# Antibody substitutions against a Methylobacterium DUF6894 protein

The target is a DUF6894 domain-containing protein from Methylobacterium.

Target sequence: MARYRFHCTNGLECVFDARGADIRAAGRLPLRARRVAVDVMRALSDRTDWSEWQVSVHDLTGRRVMVQPFRQLVGDRPLAA

Starting antibody Fv, each chain numbered sequentially: VH: QVQLQESGPGLVKPSETLSLTCSVSGGEFSGYLWTWIRQPPGKGLEWVGYIRDDGSANYNPSLKSRITISVAPSKNHFSLELTSMTAADTAVYYCARSEGENNREIAYWGQGTLVTVSS VL: DIVMTQSPVSLPVTPGEPASISCNSSQSSQQAGIHRVVDWYLQKPGQSPKLMIYLNILRDFGVPDRFSGSGSGTDFTLKISRVEAEDVGVYYCMQSTPTSTTFGPGTRVDIK

This is the structural model for those sequences.
């Protein structure tokens, strides 16, 4: 189990993850990234274009361990218009 | 590790066209932005433009009419042409790879090549 | 185009002391919970620029933890907790829009 931060960005703006989350195994990182992306899209529901947004996943030393594009999440749940 | 190397002439006559090539080795070519940045001697950095591996490009608005950036993915090259060169275009020219969207995280740079415009 | 400024223009430092470099952007203020971002580059004498900090706060691979970044609204800061001789050079901030990329004018850090 290790702690990770899930920042969302398009390279112009960022929603920083100040809390992070404890994740039991690295294989679970994609599921959490999807949840974080959905939460960001819901919180910023006035936005209609998420095509350049990604979840950037970092360990506590700041090292990037994974990048998850928002566009790859469409198959499980429709994006808000 | 990805490595980038600029090549081209170090001297260009006024009004002629600069042509530079960046050779990319040791990494993936697809999925990145390929960027040109220049630095006049003793001055700061200026973005020239970038190109995706699919050929779509964005150029610095102040230079846009004079820039052409091209990509040859099968050869791991991308190139810069800058027309109508003047003394103001004398600079070190860097090629680089951006890791993020919107030309962010420019993590890998060539060593740079000095281009001098003189008669 | 974005207008980027940096302060100070020149920063003489004593090894072992902290240093702080500011960058300001002409871009609009952020929404609550969402932040505009910059990257920071160091160009050591005679070398190509090197990415140091991205997304305001994240160190690139191999960057020592004495480097940190922060930002709020249009104001961004790079800090060095204990300056070392190898930290000498010109520091540039950089920001993008959908159509352009702009570097700040640079801050020269030198040993006193």
């Amino acid at each position: 189990m290790a702690r990770y931060r899930f920042h969302c960005t398009n390279g112009l703006e960022c929603v920083f993850d100040a809390r992070g989350a404890d994740i039991r195994a690295a294989g679970r990182l994609p599921l959490r990234a999807r949840r974080v992306a959905v939460d960001v899209m819901r919180a910023l529901s006035d936005r209609t274009d998420w095509s350049e947004w990604q979840v950037s996943v970092h360990d506590l030393t700041g090292r990037r361990v994974m990048v998850q594009p928002f566009r790859q999440l469409v198959g499980d749940r429709p994006l808000a218009a | 590790q990805v490595q980038l190397q600029e090549s081209g002439p170090g001297l260009v006559k006024p009004s002629e066209t600069l042509s530079l090539t960046c050779s990319v080795s040791g990494g993936e070519f697809s999925g990145y932005l390929w960027t040109w940045i220049r630095q006049p001697p003793g001055k700061g950095l200026e973005w020239v433009g970038y190109i995706r591996d699919d050929g779509s490009a964005n150029y610095n608005p102040s230079l846009k009419s004079r820039i052409t950036i091209s990509v040859a993915p099968s050869k791991n090259h991308f190139s810069l042409e800058l027309t109508s060169m003047t003394a103001a275009d004398t600079a070190v020219y860097y090629c680089a790879r951006s890791e993020g969207e919107n030309n962010r995280e420019i993590a890998y740079w060539g060593q740079g090549t000095l281009v001098t415009v003189s008669s | 185009d974005i207008v980027m400024t940096q302060s100070p223009v020149s920063l003489p430092v004593t090894p072992g002391e902290p240093a702080s470099i500011s960058c300001n952007s002409s871009q609009s203020s952020q929404q609550a919970g969402i932040h505009r971002v910059v990257d920071w580059y160091l160009q050591k004498p005679g070398q190509s620029p090197k990415l140091m900090i991205y997304l305001n706060i994240l160190r690139d691979f191999g960057v020592p933890d004495r480097f940190s970044g922060s930002g709020s609204g249009t104001d961004f800061t790079l800090k060095i907790s204990r300056v070392e001789a190898e930290d000498v050079g010109v520091y540039y901030c950089m920001q993008s829009t959908p159509t352009s990329t702009t570097f700040g004018p640079g801050t020269r850090v030198d040993i006193k």

All structures and outcomes here are computed predictions about the interface, not measurements.

## 1. Heavy p.Glu99Leu + light p.Leu58Phe

Is this variant likely to strengthen binding over the starting design?

Result: Yes, likely, and it becomes the reference. In CDR-L2, light Phe58 keeps the leucine's packing against target His7 and His58 and adds Phe16, plausibly because a broad ring suits these aromatic neighbours. In CDR-H3, heavy Glu99 has no steady contact and Leu99 only grazes target Arg64. Neither substitution is tested alone.

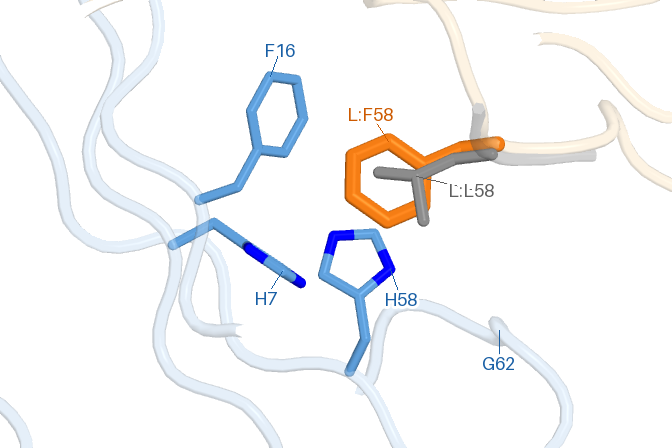
Light p.Leu58Phe beside target His7, Phe16 and His58, with the old side chain gray, the new one orange and target residues blue. The close-ups each come from a single predicted structure, whose polar contacts are dashed; the description keeps to bonds found in a majority of the models.

## 2. Heavy p.Asn103Gln + light p.Gly33Val

Would this pair disrupt binding to the target?

Result: Yes, predicted binding weakens, so the reference stays. The longer amide at heavy 103 trades a hydrogen bond with target Gln54 for one with Arg64. In CDR-L1, light Val33 brushes target Cys14 and Val15, as glycine does, plus Leu44. The contacts do not clearly explain the decline.

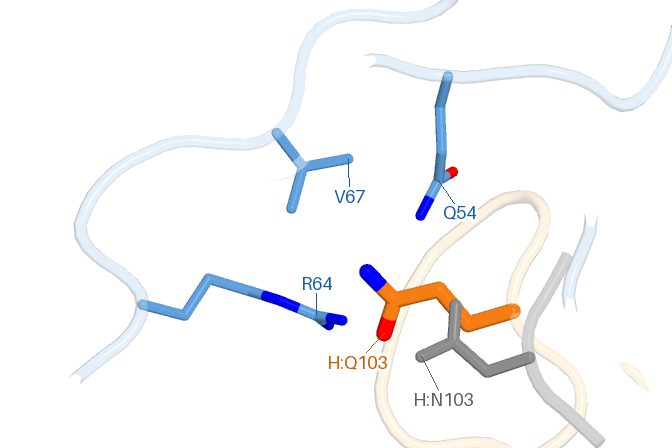
Heavy p.Asn103Gln with target Gln54 and Arg64.

## 3. Heavy p.Asn102Phe + light p.His35Gln

How does this variant compare with the reference?

Result: It probably outperforms the reference and replaces it. Heavy Asn102 rests only against target Glu52, whereas the phenylalanine ring also covers Pro69 and Arg71. Light Gln35 preserves the histidine's backbone hydrogen bond with target Cys14 and its packing on Phe16. The ring's wider footprint is a plausible cause, though it is not isolated.

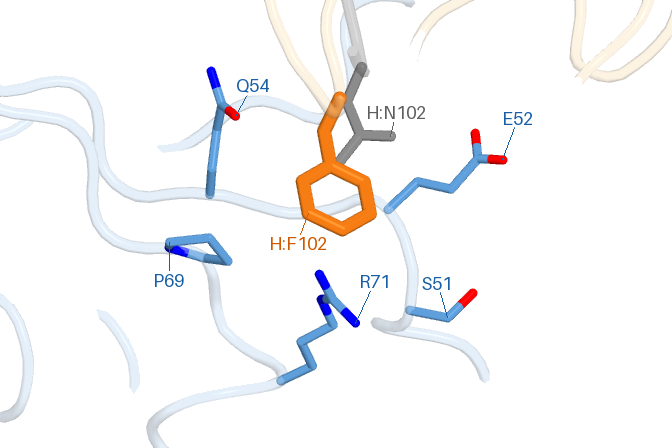
Heavy p.Asn102Phe with target Glu52, Pro69 and Arg71.

## 4. Light p.Tyr54Leu + light p.Leu55Ile

What happens to affinity when these substitutions are introduced?

Result: Predicted affinity falls sharply, and both are dropped. Light Tyr54, a framework residue, lies against target His58 and Arg64, while the shorter leucine hardly reaches Arg64 and loses His58. Light Ile55 keeps target Thr9 and adds Cys14 and Phe16, which apparently cannot compensate for the missing ring.

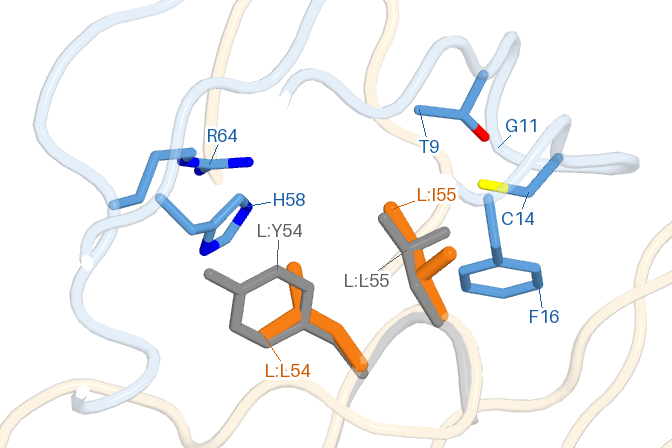
Light p.Tyr54Leu + p.Leu55Ile with target Thr9, Cys14, Phe16, His58 and Arg64.

## 5. Heavy p.Glu101Asp + light p.Leu55Asn

Is this pair likely to strengthen binding?

Result: No, it probably weakens it, so the reference stays. Either acid at heavy 101 forms a salt bridge with target Arg71. Light Asn55 replaces leucine's packing on target Thr9 with glancing contacts, suggesting that a polar amide fits poorly here. Heavy Phe102 also loses target Pro69.

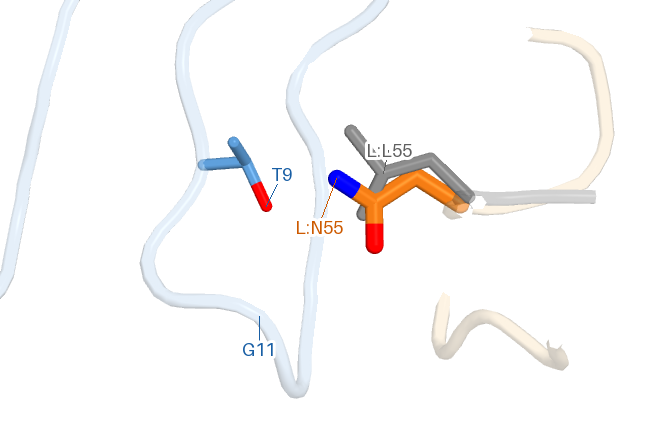
Light p.Leu55Asn with target Thr9 and Gly11.

## 6. Heavy p.Arg104His + light p.Asn56Tyr

Would these substitutions disrupt binding?

Result: Yes, severely in the prediction, and neither is kept. Heavy Arg104 lies along target Gly11 and Leu12 and forms a salt bridge with Glu52. Histidine, shorter and mostly uncharged, only skims this loop. Light Tyr56 packs against target Phe16, which asparagine merely brushes, but that seems insufficient to offset the loss.

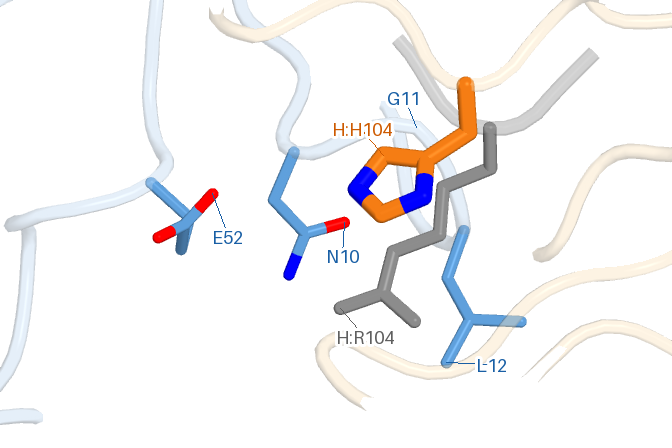
Heavy p.Arg104His with target Gly11, Leu12 and Glu52.

## 7. Light p.Gly33Ser + light p.Tyr54Leu

How does this variant fare against the reference?

Result: It probably underperforms by a wide margin and is discarded. Light Ser33 adds only a faint contact with target Leu44. Light Leu54 again gives up the packing on target His58 and Arg64. Large drops with different partner substitutions point to the tyrosine as important.

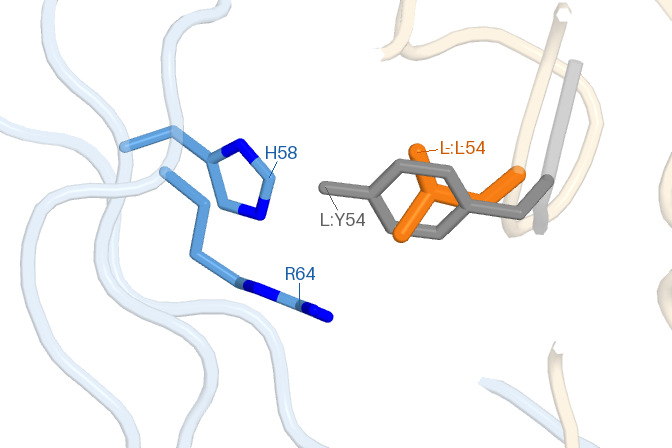
Light p.Tyr54Leu with target His58 and Arg64.

## 8. Light p.Ile57Met + light p.Phe58Met

What happens to affinity with these methionines in CDR-L2?

Result: Predicted affinity holds steady, and the reference stays. Light Met57 rests on target Phe16, as isoleucine does. Light Met58 keeps target His7 and His58 but loses Phe16 and Gly62, while light Arg59 gains a hydrogen bond to the target Thr61 backbone. Flexible hydrophobic side chains appear acceptable here, so the ring may be dispensable.

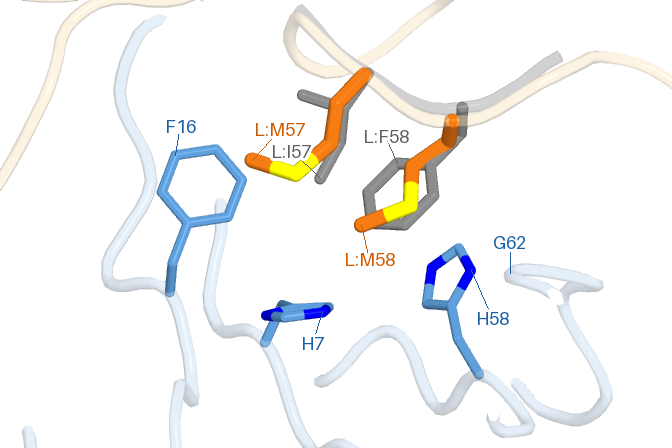
Light p.Ile57Met + p.Phe58Met with target His7, Phe16, His58 and Gly62.

## 9. Light p.Gln31Arg + light p.Val37Ile

Is this CDR-L1 pair likely to strengthen binding?

Result: No, it is probably neutral and is not adopted. Light Arg31 exchanges glutamine's hydrogen bonds with target Asp46 and Arg47 for a salt bridge with Glu13 and a hydrogen bond with Thr48. Light Ile37 keeps valine's backbone bond with target Leu12 and packing on Leu12 and Phe16, and adds Glu13. Gains and losses may balance.

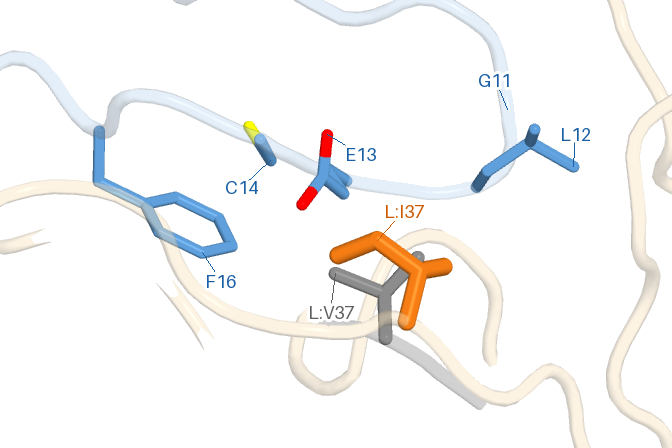
Light p.Val37Ile with target Leu12, Glu13 and Phe16.

## 10. Heavy p.Arg104Leu + light p.Gly33Leu

Would these leucines disrupt binding?

Result: Yes, predicted binding declines, so the reference stays. Heavy Leu104 makes no lasting target contact, forfeiting both arginine's loop packing and its salt bridge with target Glu52. Light Leu33 adds only fleeting contacts with target Ala43 and Leu44. Hydrophobicity alone seems unable to replace arginine's reach and charge.

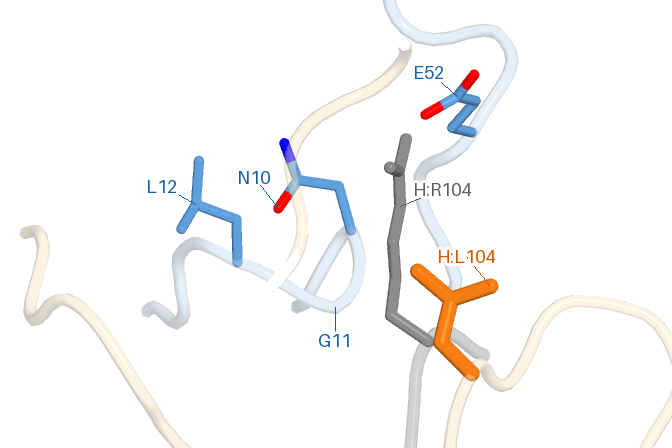
Heavy p.Arg104Leu with target Gly11, Leu12 and Glu52.

## 11. Heavy p.Asn103Asp + light p.Gln31Arg

How does this variant measure up to the reference?

Result: It probably outperforms it and becomes the new reference. Heavy Asn103 only grazes target Gln54 and Arg64 in the outgoing reference, whereas aspartate hydrogen-bonds to the first and forms a salt bridge with the second. Light Arg31 again engages target Glu13 and Thr48. Its earlier appearance in a neutral pair hints that the aspartate matters more, without proving it.

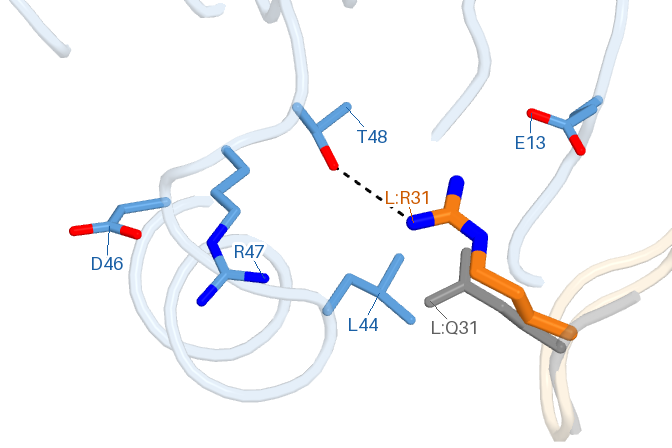
Light p.Gln31Arg with target Glu13, Asp46, Arg47 and Thr48.

## 12. Heavy p.Leu99Val + light p.Leu55Ile

What happens to affinity when this pair is introduced?

Result: Predicted affinity is about unchanged, and the reference stays. Heavy Val99, like leucine, scarcely meets target Arg64. Light Ile55 shifts the packing from target Thr9 to Cys14 and Phe16, and light Arg31 loses its salt bridge. Isoleucine's apparent tolerance further implicates the tyrosine loss in variant 4.

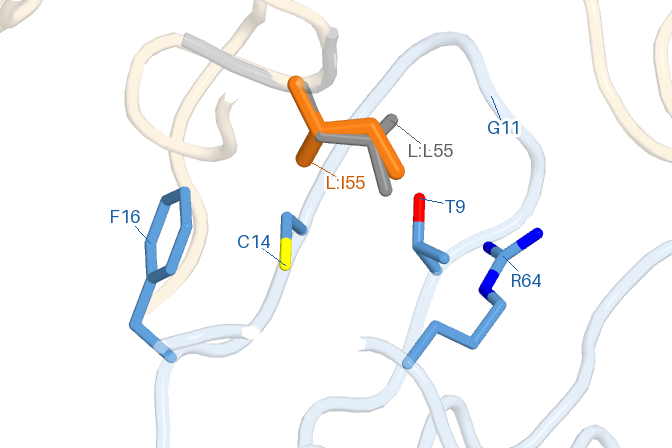
Light p.Leu55Ile with target Thr9, Cys14 and Phe16.

## 13. Light p.Gln35Leu + light p.Pro98Ile

Is this variant likely to strengthen binding?

Result: No, it probably weakens it greatly and is set aside. Light Leu35 loses the backbone bond with target Cys14 and the packing on Phe16. In CDR-L3, light Pro98 rests on target Leu12, but isoleucine finds no stable contact. Light Arg31 also loses both partners. Since leucine could make the same backbone bond, these losses suggest a shifted pose, which either substitution might cause.

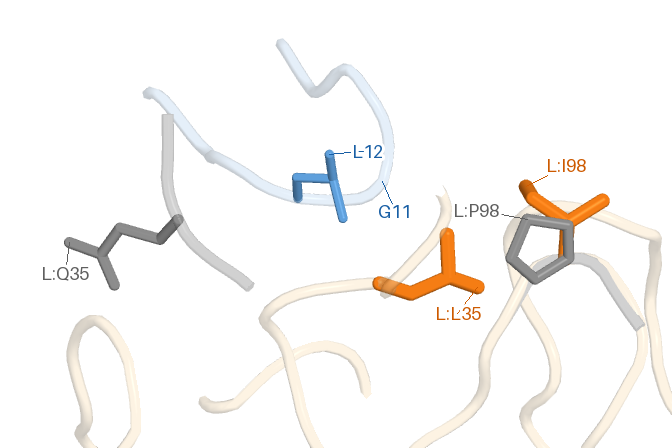
Light p.Gln35Leu + p.Pro98Ile with target Gly11 and Leu12, the old binder laid onto the new pose.

## 14. Heavy p.Arg104Lys + light p.Ile57Leu

Would these substitutions disrupt binding?

Result: Yes, modelled binding weakens, and neither is kept. Heavy Lys104 retains the salt bridge with target Glu52 but not the packing on Gly11 and Leu12. Light Leu57 still rests on target Phe16. As with the other heavy 104 replacements, light Pro98 loses target Leu12, suggesting that arginine's shape matters beyond its charge.

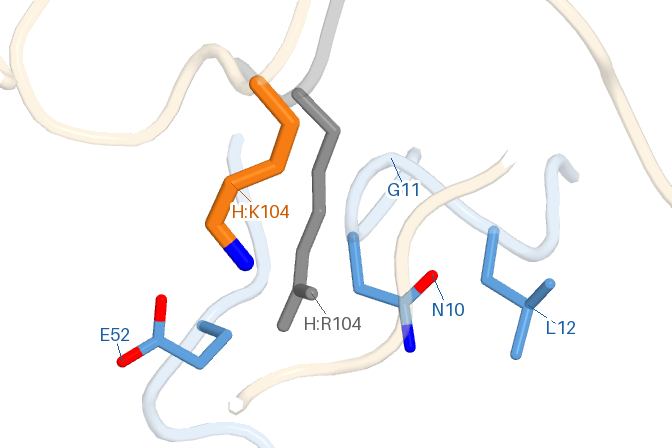
Heavy p.Arg104Lys with target Gly11, Leu12 and Glu52.

## 15. Heavy p.Phe102His + heavy p.Asp103Glu

How does this CDR-H3 variant compare with the reference?

Result: It probably underperforms, so the reference stays. Heavy His102 hydrogen-bonds to and packs against target Arg71 but abandons Glu52, Gln54 and Pro69. Heavy Glu103 keeps both of aspartate's partners, while heavy Arg104 loses its salt bridge. The smaller, more polar ring may cover this patch less well.

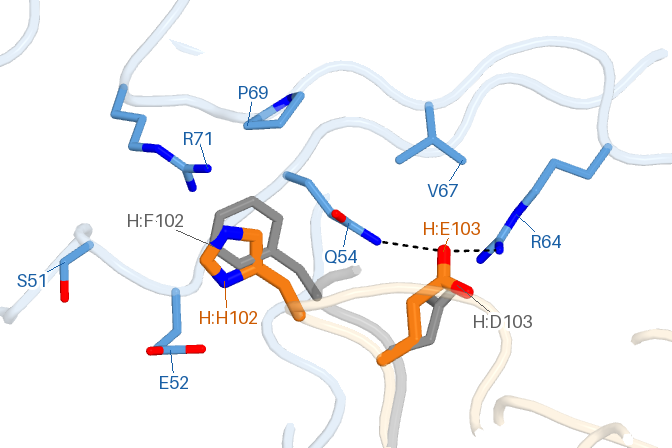
Heavy p.Phe102His + p.Asp103Glu with target Glu52, Gln54, Arg64, Pro69 and Arg71.

## What does this target want from a binder?

The best design is variant 11, predicted to bind far better than the start, with a confidently modelled interface. It carries heavy p.Glu99Leu + p.Asn102Phe + p.Asn103Asp and light p.Gln31Arg + p.His35Gln + p.Leu58Phe.

Final sequence: VH: QVQLQESGPGLVKPSETLSLTCSVSGGEFSGYLWTWIRQPPGKGLEWVGYIRDDGSANYNPSLKSRITISVAPSKNHFSLELTSMTAADTAVYYCARSLGEFDREIAYWGQGTLVTVSS VL: DIVMTQSPVSLPVTPGEPASISCNSSQSSQRAGIQRVVDWYLQKPGQSPKLMIYLNIFRDFGVPDRFSGSGSGTDFTLKISRVEAEDVGVYYCMQSTPTSTTFGPGTRVDIK

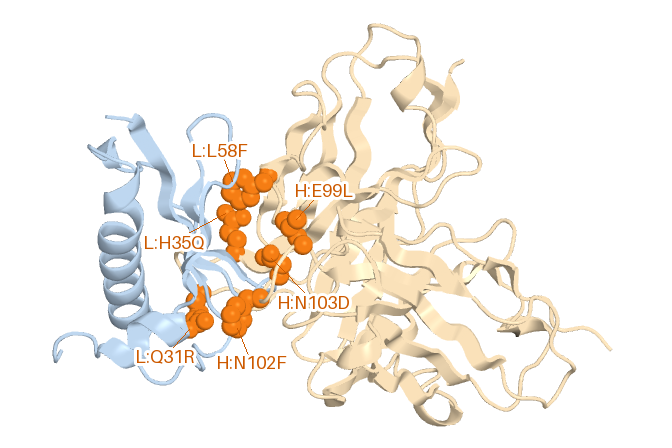
The final complex, with the target pale blue, the binder pale orange and side chains that differ from the start as orange spheres.

On the heavy chain, the predictions favor phenylalanine at 102 over target Pro69 and Arg71, aspartate at 103 facing target Arg64, and arginine at 104 spanning target Gly11, Leu12 and Glu52.

On the light chain, they favor Tyr54 against target His58 and hydrophobic side chains at 55, 57 and 58 over target His7, Thr9 and Phe16. They also favor preserving the backbone bonds from light 35 and 37 to target Cys14 and Leu12, and light Pro98 against that leucine. Light Arg31 pairs with target Glu13, though its own benefit is uncertain.

With the caveat that every substitution is tested in a pair, the predictions disfavor replacing heavy Arg104 or light Tyr54, placing asparagine at light 55, enlarging light Gly33, or changing light Gln35 and Pro98 together to bulky aliphatic residues.